Interviewer: The target is MaoC domain protein dehydratase, from Actinomycetes: MEPPHAWSFDDFEAGQVFTGQGRTITESDLVWFASWSWDTNPPHTDAVHMASSRFGERIAHGLLGMSVAMGLASRLGVFESCSIALLGVDDWRFHAPVVVGDTVRVRVTILGTRVTTAGDSGVLERRFELINQRAEVVQSGSIPLLVSRH

The starting nanobody, numbered sequentially, is: QVQLVESGGGLVQAGGSLRLSCAASGSKKRFLIMGWYRQAPGKQRELVAAIAFNGDTDYADSVKGRFTISRGNAKNTVYLQMNSLSVEDTAVYYCAAGLEYIEYGIPIEEDFNYWGQGTQVTVSS

Folding the sequences together gives this model.
Amino acid sequence: MEPPHAWSFDDFEAGQVFTGQGRTITESDLVWFASWSWDTNPPHTDAVHMASSRFGERIAHGLLGMSVAMGLASRLGVFESCSIALLGVDDWRFHAPVVVGDTVRVRVTILGTRVTTAGDSGVLERRFELINQRAEVVQSGSIPLLVSRH
Amino acid sequence: QVQLVESGGGLVQAGGSLRLSCAASGSKKRFLIMGWYRQAPGKQRELVAAIAFNGDTDYADSVKGRFTISRGNAKNTVYLQMNSLSVEDTAVYYCAAGLEYIEYGIPIEEDFNYWGQGTQVTVSS
């Protein structure tokens, strides 16, 4: 059995689509994120308040969803071997809530690649979609990544 | 122009072994999934085995334990080792490759963007 190939810039091209594993969102996730971020707004923390809301229950922070998407992308294994730095988060949209018990997965599409002006690294133009167990895209956006060429 | 080129097919006695190979030519892309389908006369084309960029494999129940798919060292190269062959394995074997991968998903024909011309495998009794 051949060992897995360690990915670098030259392995990526426009049109590649990676869909990661599922990750179930738990009450602990919501509590921990609220505590860590200090974002304790009632939609994320007050179950009684939210029971009468249009959502019926607490909802995860939008940024919790984005953070989970990044973690799921890391677990794909192709970016971590060459990643240098995130270059930004572009046009991130929150289309639908995530609630406790939802299972999400990330879909990452390579939109394009380019070599930096200095020539010593590359940029991956990446589209992210966070997708729930009903195949709904609940969040989306772009996160370009600076990667090594070797 | 991407072309998948199969080799290693032929005639073999029941109980014997064959090793199929497939390599992409004209491609700059690293495929996320590669695999083998087969089609026996009068039957629908079926998945035999698939391997993803990360080493994850899937096999048809009918070939588990007898066939092994592996990636080669060269980019976009895949092998199928076929052991304990029987007459039911007689078919045209097609190499396939795709640019989409779904972790823990079962590969379906729509996941494969490119297809080879096929190589005949004939198992005699």

Designer: All structures and binding effects discussed here are predictions, not measurements.

Interviewer: The first trial is L32->T/Y101->S, in the binder's CDR1 and CDR3. What happens?

Designer: Predicted affinity decreases sharply. Beforehand, L32 rests against the target's Q16 and F18, while Y101 forms backbone hydrogen bonds with target V17 and T19. The variant has no reliable placement. Smaller, polar side chains may sacrifice packing, but the two effects can't be separated.

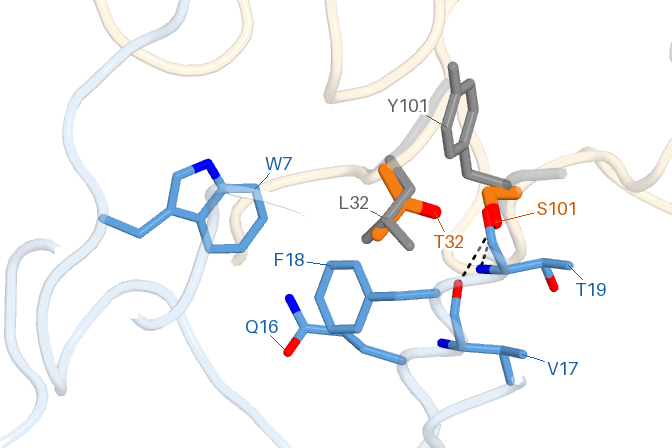
L32->T/Y101->S near target Q16, V17, F18 and T19, with old side chains gray, new ones orange and target residues blue. Here and below, any dashes link polar atoms that lie close in one sampled model; only those that persist from model to model count as bonds in the text.

Interviewer: What about E100->T, in CDR3?

Designer: Predicted binding is essentially unchanged. Glutamate lies against target V17, whereas threonine only grazes it, suggesting that this contact contributes little. The starting design stays.

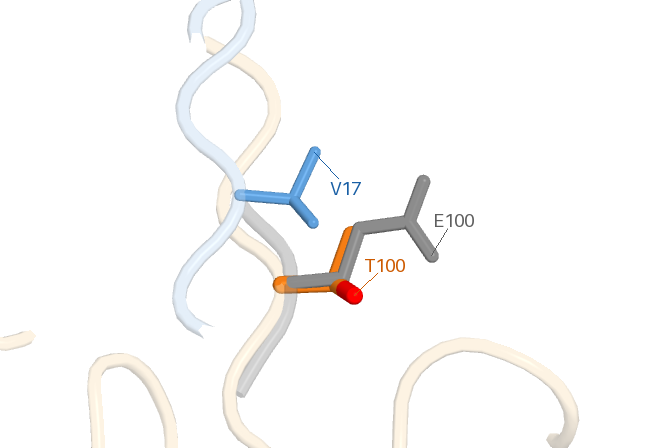
E100->T beside target V17.

Interviewer: And I102->L, in the same loop?

Designer: It is predicted to bind worse. Isoleucine sits against target T19, and with leucine the binding arrangement becomes uncertain. Isoleucine branches nearer the backbone, which may suit this extended stretch alongside a target strand.

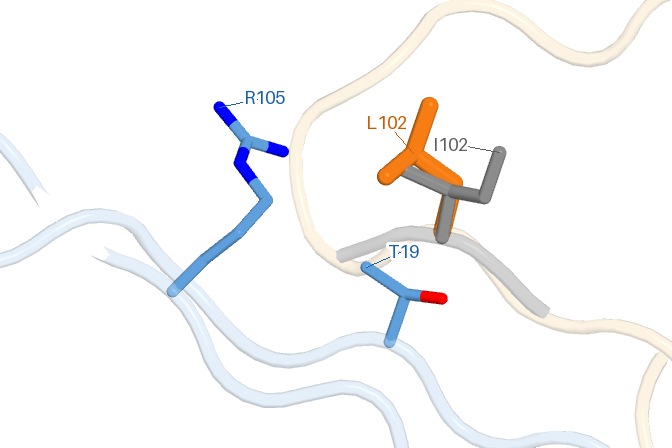
I102->L with target T19 and R105.

Interviewer: How does L32->I/E100->Y fare?

Designer: The pair is predicted to impair binding severely. The original residues touch target Q16, F18 and V17, but the variant can't be placed dependably. Altered branching at 32 or a bulky ring at 100 could be responsible.

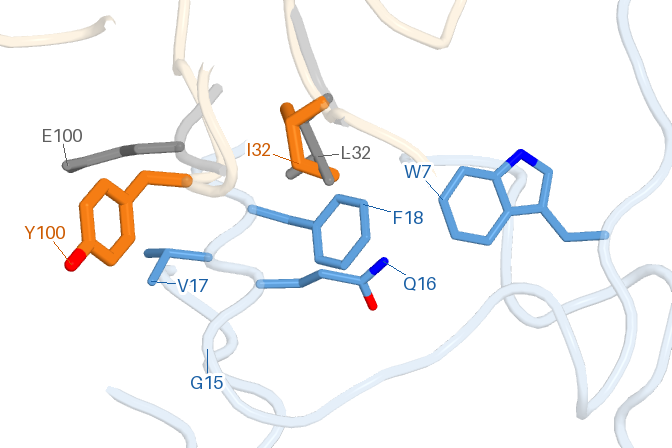
L32->I/E100->Y, overlaid on the earlier design's pose, near target Q16, V17 and F18.

Interviewer: Next is K29->R/I102->S, spanning CDR1 and CDR3.

Designer: Predicted affinity decreases. K29 forms a salt bridge with target E13. Arginine gives that up, lying across target D10, D11 and E13 and hydrogen bonding to the F12 backbone. Serine at 102 scarcely reaches target T19, and binder E103 loses its backbone hydrogen bond to target R105. Either substitution could account for the decline.

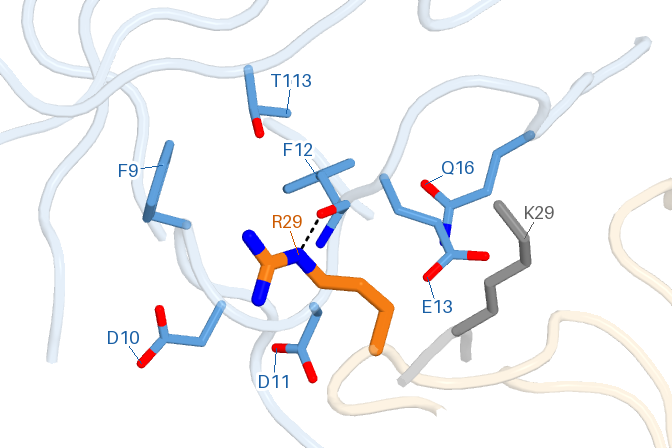
K29->R among target D10, D11, F12 and E13.

Interviewer: What does F53->Y do in CDR2?

Designer: It is predicted to improve binding. The ring keeps its place against target W7, F18 and V78, and the added hydroxyl hydrogen bonds to the backbone of target L76. Gaining a polar anchor while preserving hydrophobic packing probably explains the benefit, although binder E103 loses a hydrogen bond to the target's Q21 backbone. This becomes the best design so far.

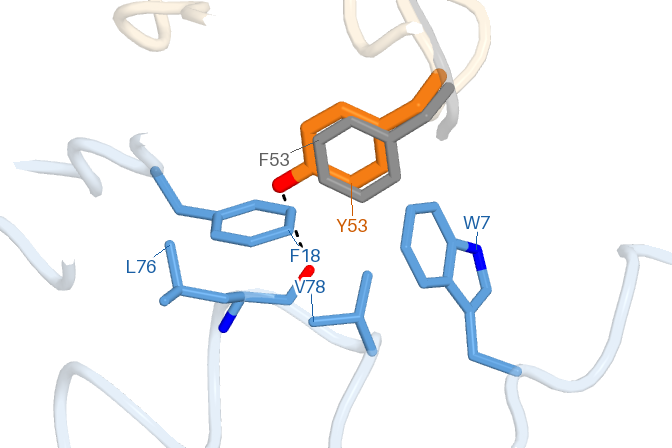
F53->Y with target W7, F18, L76 and V78.

Interviewer: With Y53 in place, what about K29->S?

Designer: Predicted affinity increases greatly. In this background, lysine merely leans on target E13, whereas serine both touches it and hydrogen bonds to it. Binder E103 also regains its bond to target Q21. A long, flexible lysine may be costly to hold here, even beside acidic residues. S29 is carried forward.

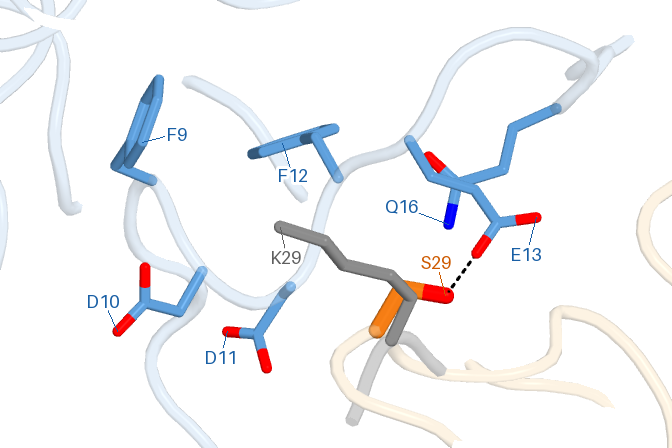
K29->S near target D11, F12 and E13.

Interviewer: How about L32->M?

Designer: That variant is predicted to bind far worse. Leucine's fit against target Q16 and F18 gives way to an uncertain arrangement. Methionine is also hydrophobic, so the site probably depends on leucine's branched shape. That would also fit both earlier pairs that replace L32.

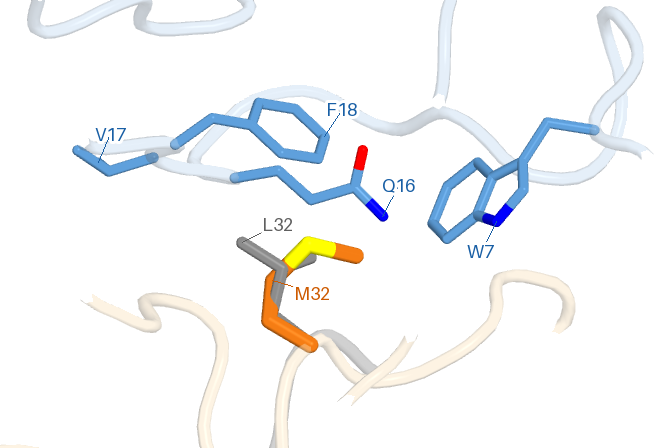
L32->M beside target W7, Q16 and F18.

Interviewer: What follows from S29->Y?

Designer: Predicted affinity holds about level, and S29 stays. Tyrosine loses the hydrogen bond to target E13 but lies against both E13 and D11. Neither small size nor that bond seems essential, so serine's advantage may come mostly from replacing lysine.

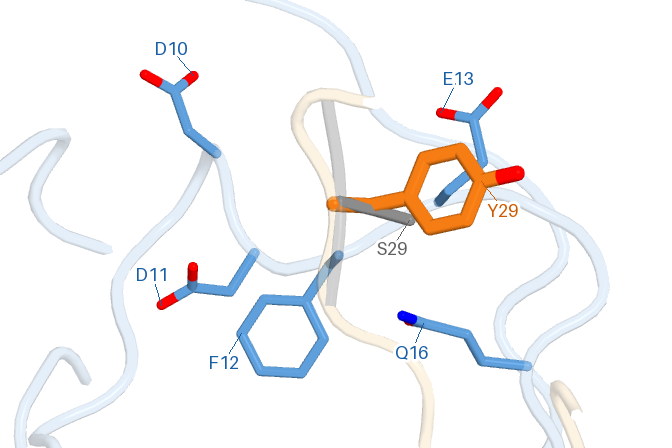
S29->Y near target D11 and E13.

Interviewer: And L99->N, in CDR3?

Designer: It is predicted to impair binding. Both residues pair with the target's V17 backbone and touch its Q16. Asparagine swaps leucine's packing against target E13 for a hydrogen bond, which may not repay the cost of stripping water from an amide.

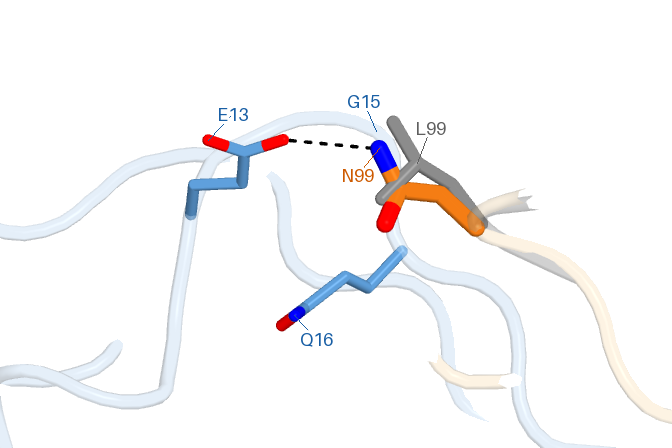
L99->N with target E13, G15 and Q16.

Interviewer: What happens with S29->K/I102->T?

Designer: Predicted affinity decreases. Lysine still touches target E13, now hydrogen bonding through its own backbone, and threonine keeps contact with target T19. Elsewhere, binder R30 loses a backbone hydrogen bond with target D11, and binder L99 loses its contact with E13. Restoring lysine plausibly contributes, but threonine's share is unknown.

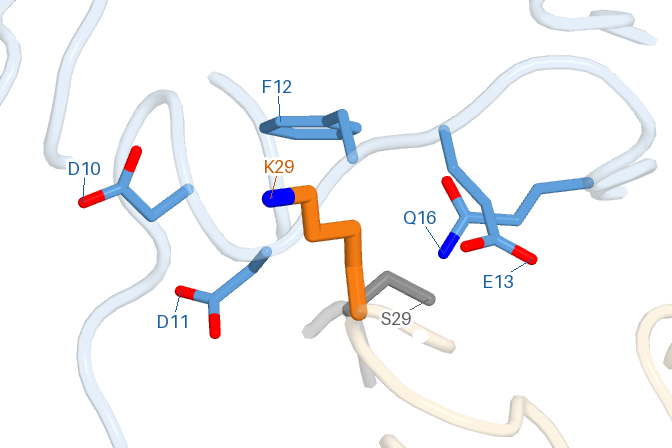
S29->K near target D11, E13 and Q16.

Interviewer: How does K28->H fare in CDR1?

Designer: It makes little difference to predicted binding and isn't kept. Either residue only brushes target D10, suggesting a peripheral position.

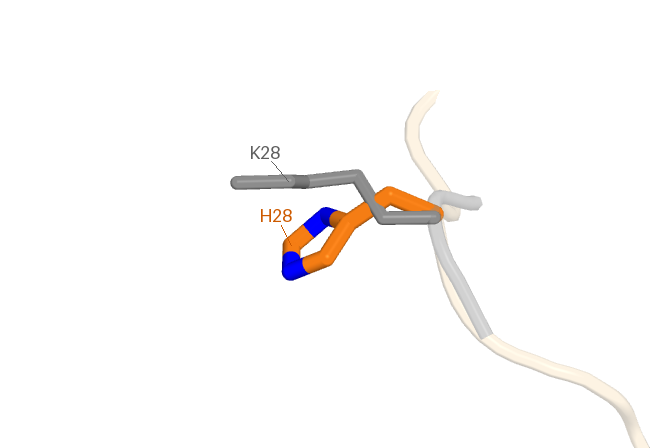
K28->H, with no target residue near enough to draw.

Interviewer: And Y101->F?

Designer: The variant is predicted to bind about equally well, so Y101 remains. The hydrogen bonds to target V17 and T19 run between backbones and survive the substitution. The hydroxyl appears dispensable.

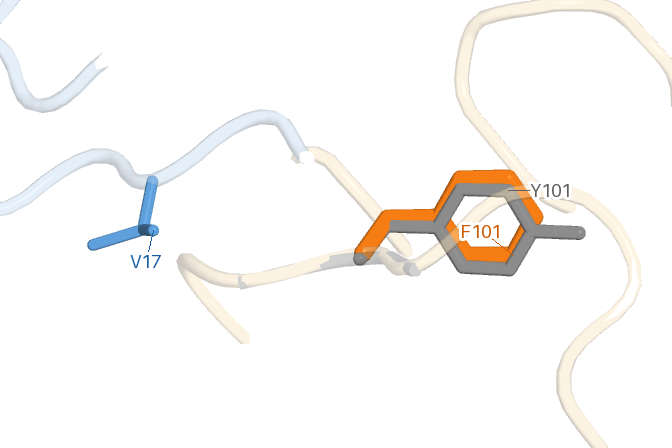
Y101->F beside target V17.

Interviewer: What about E100->T/Y104->G, both in CDR3?

Designer: Together they increase predicted affinity, and both are kept. Threonine maintains contact with target V17. Glycine largely gives up tyrosine's contact with target Q21, while binder E103 settles against Q21 and loses its hydrogen bond there. Glycine may let the loop relax. E100->T alone is roughly neutral, but that comparison uses the starting design, so the credit remains uncertain.

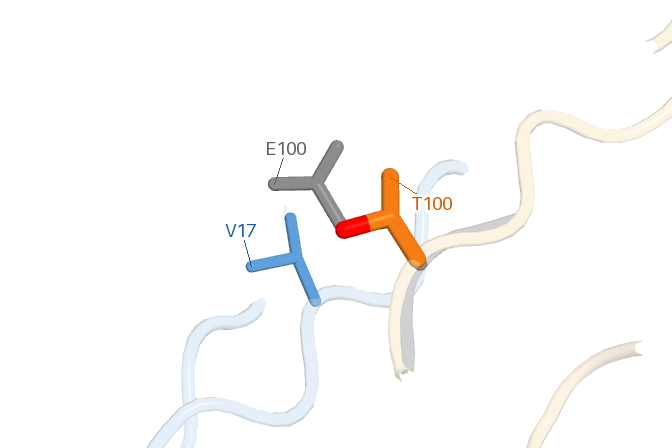
E100->T next to target V17.

Interviewer: What does Y53->E do?

Designer: Predicted affinity decreases steeply. Tyrosine covers target W7, F18 and V78 and bonds to the L76 backbone, while the glutamate variant has no trustworthy placement. Losing the ring and bringing a charge to this hydrophobic patch probably both hurt.

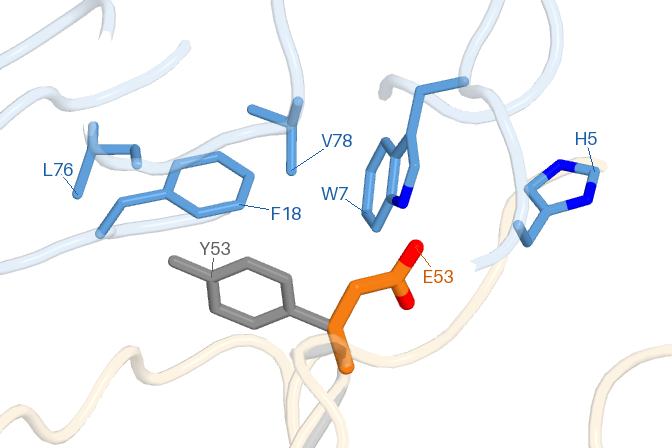
Y53->E, overlaid on the earlier design's pose, near target W7, F18, L76 and V78.

Interviewer: Which design ranks highest overall?

Designer: The one carrying K29->S/F53->Y/E100->T/Y104->G, which is predicted to bind far better than the start: QVQLVESGGGLVQAGGSLRLSCAASGSKSRFLIMGWYRQAPGKQRELVAAIAYNGDTDYADSVKGRFTISRGNAKNTVYLQMNSLSVEDTAVYYCAAGLTYIEGGIPIEEDFNYWGQGTQVTVSS

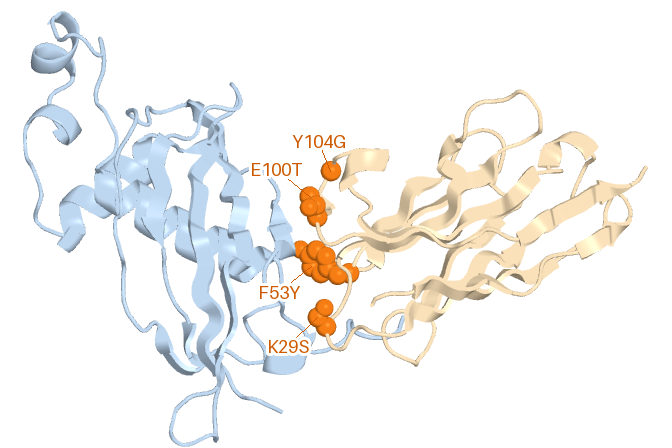
The final complex, with the target pale blue, the binder pale orange and side chains that differ from the start as orange spheres.

Interviewer: So what does this target want from a binder?

Designer: The predictions favor a CDR3 whose backbone, at 99, 101 and 103, pairs with the target strand at V17 and T19. Along it, they prefer leucine to asparagine at 99 and isoleucine to leucine at 102, accept tyrosine or phenylalanine at 101, and favor T100 together with G104.

Around target F18, they favor leucine at binder position 32 and an aromatic ring at 53, preferably tyrosine, which also reaches the target backbone. Binder R30 contacts target H5, W7 and D11 in the model, though no trial varies it. Beside target E13, serine or tyrosine at 29 is preferred to lysine.

The predictions argue against reshaping L32, putting an acidic residue at 53, or assuming that an acidic patch on the target always calls for another positive charge.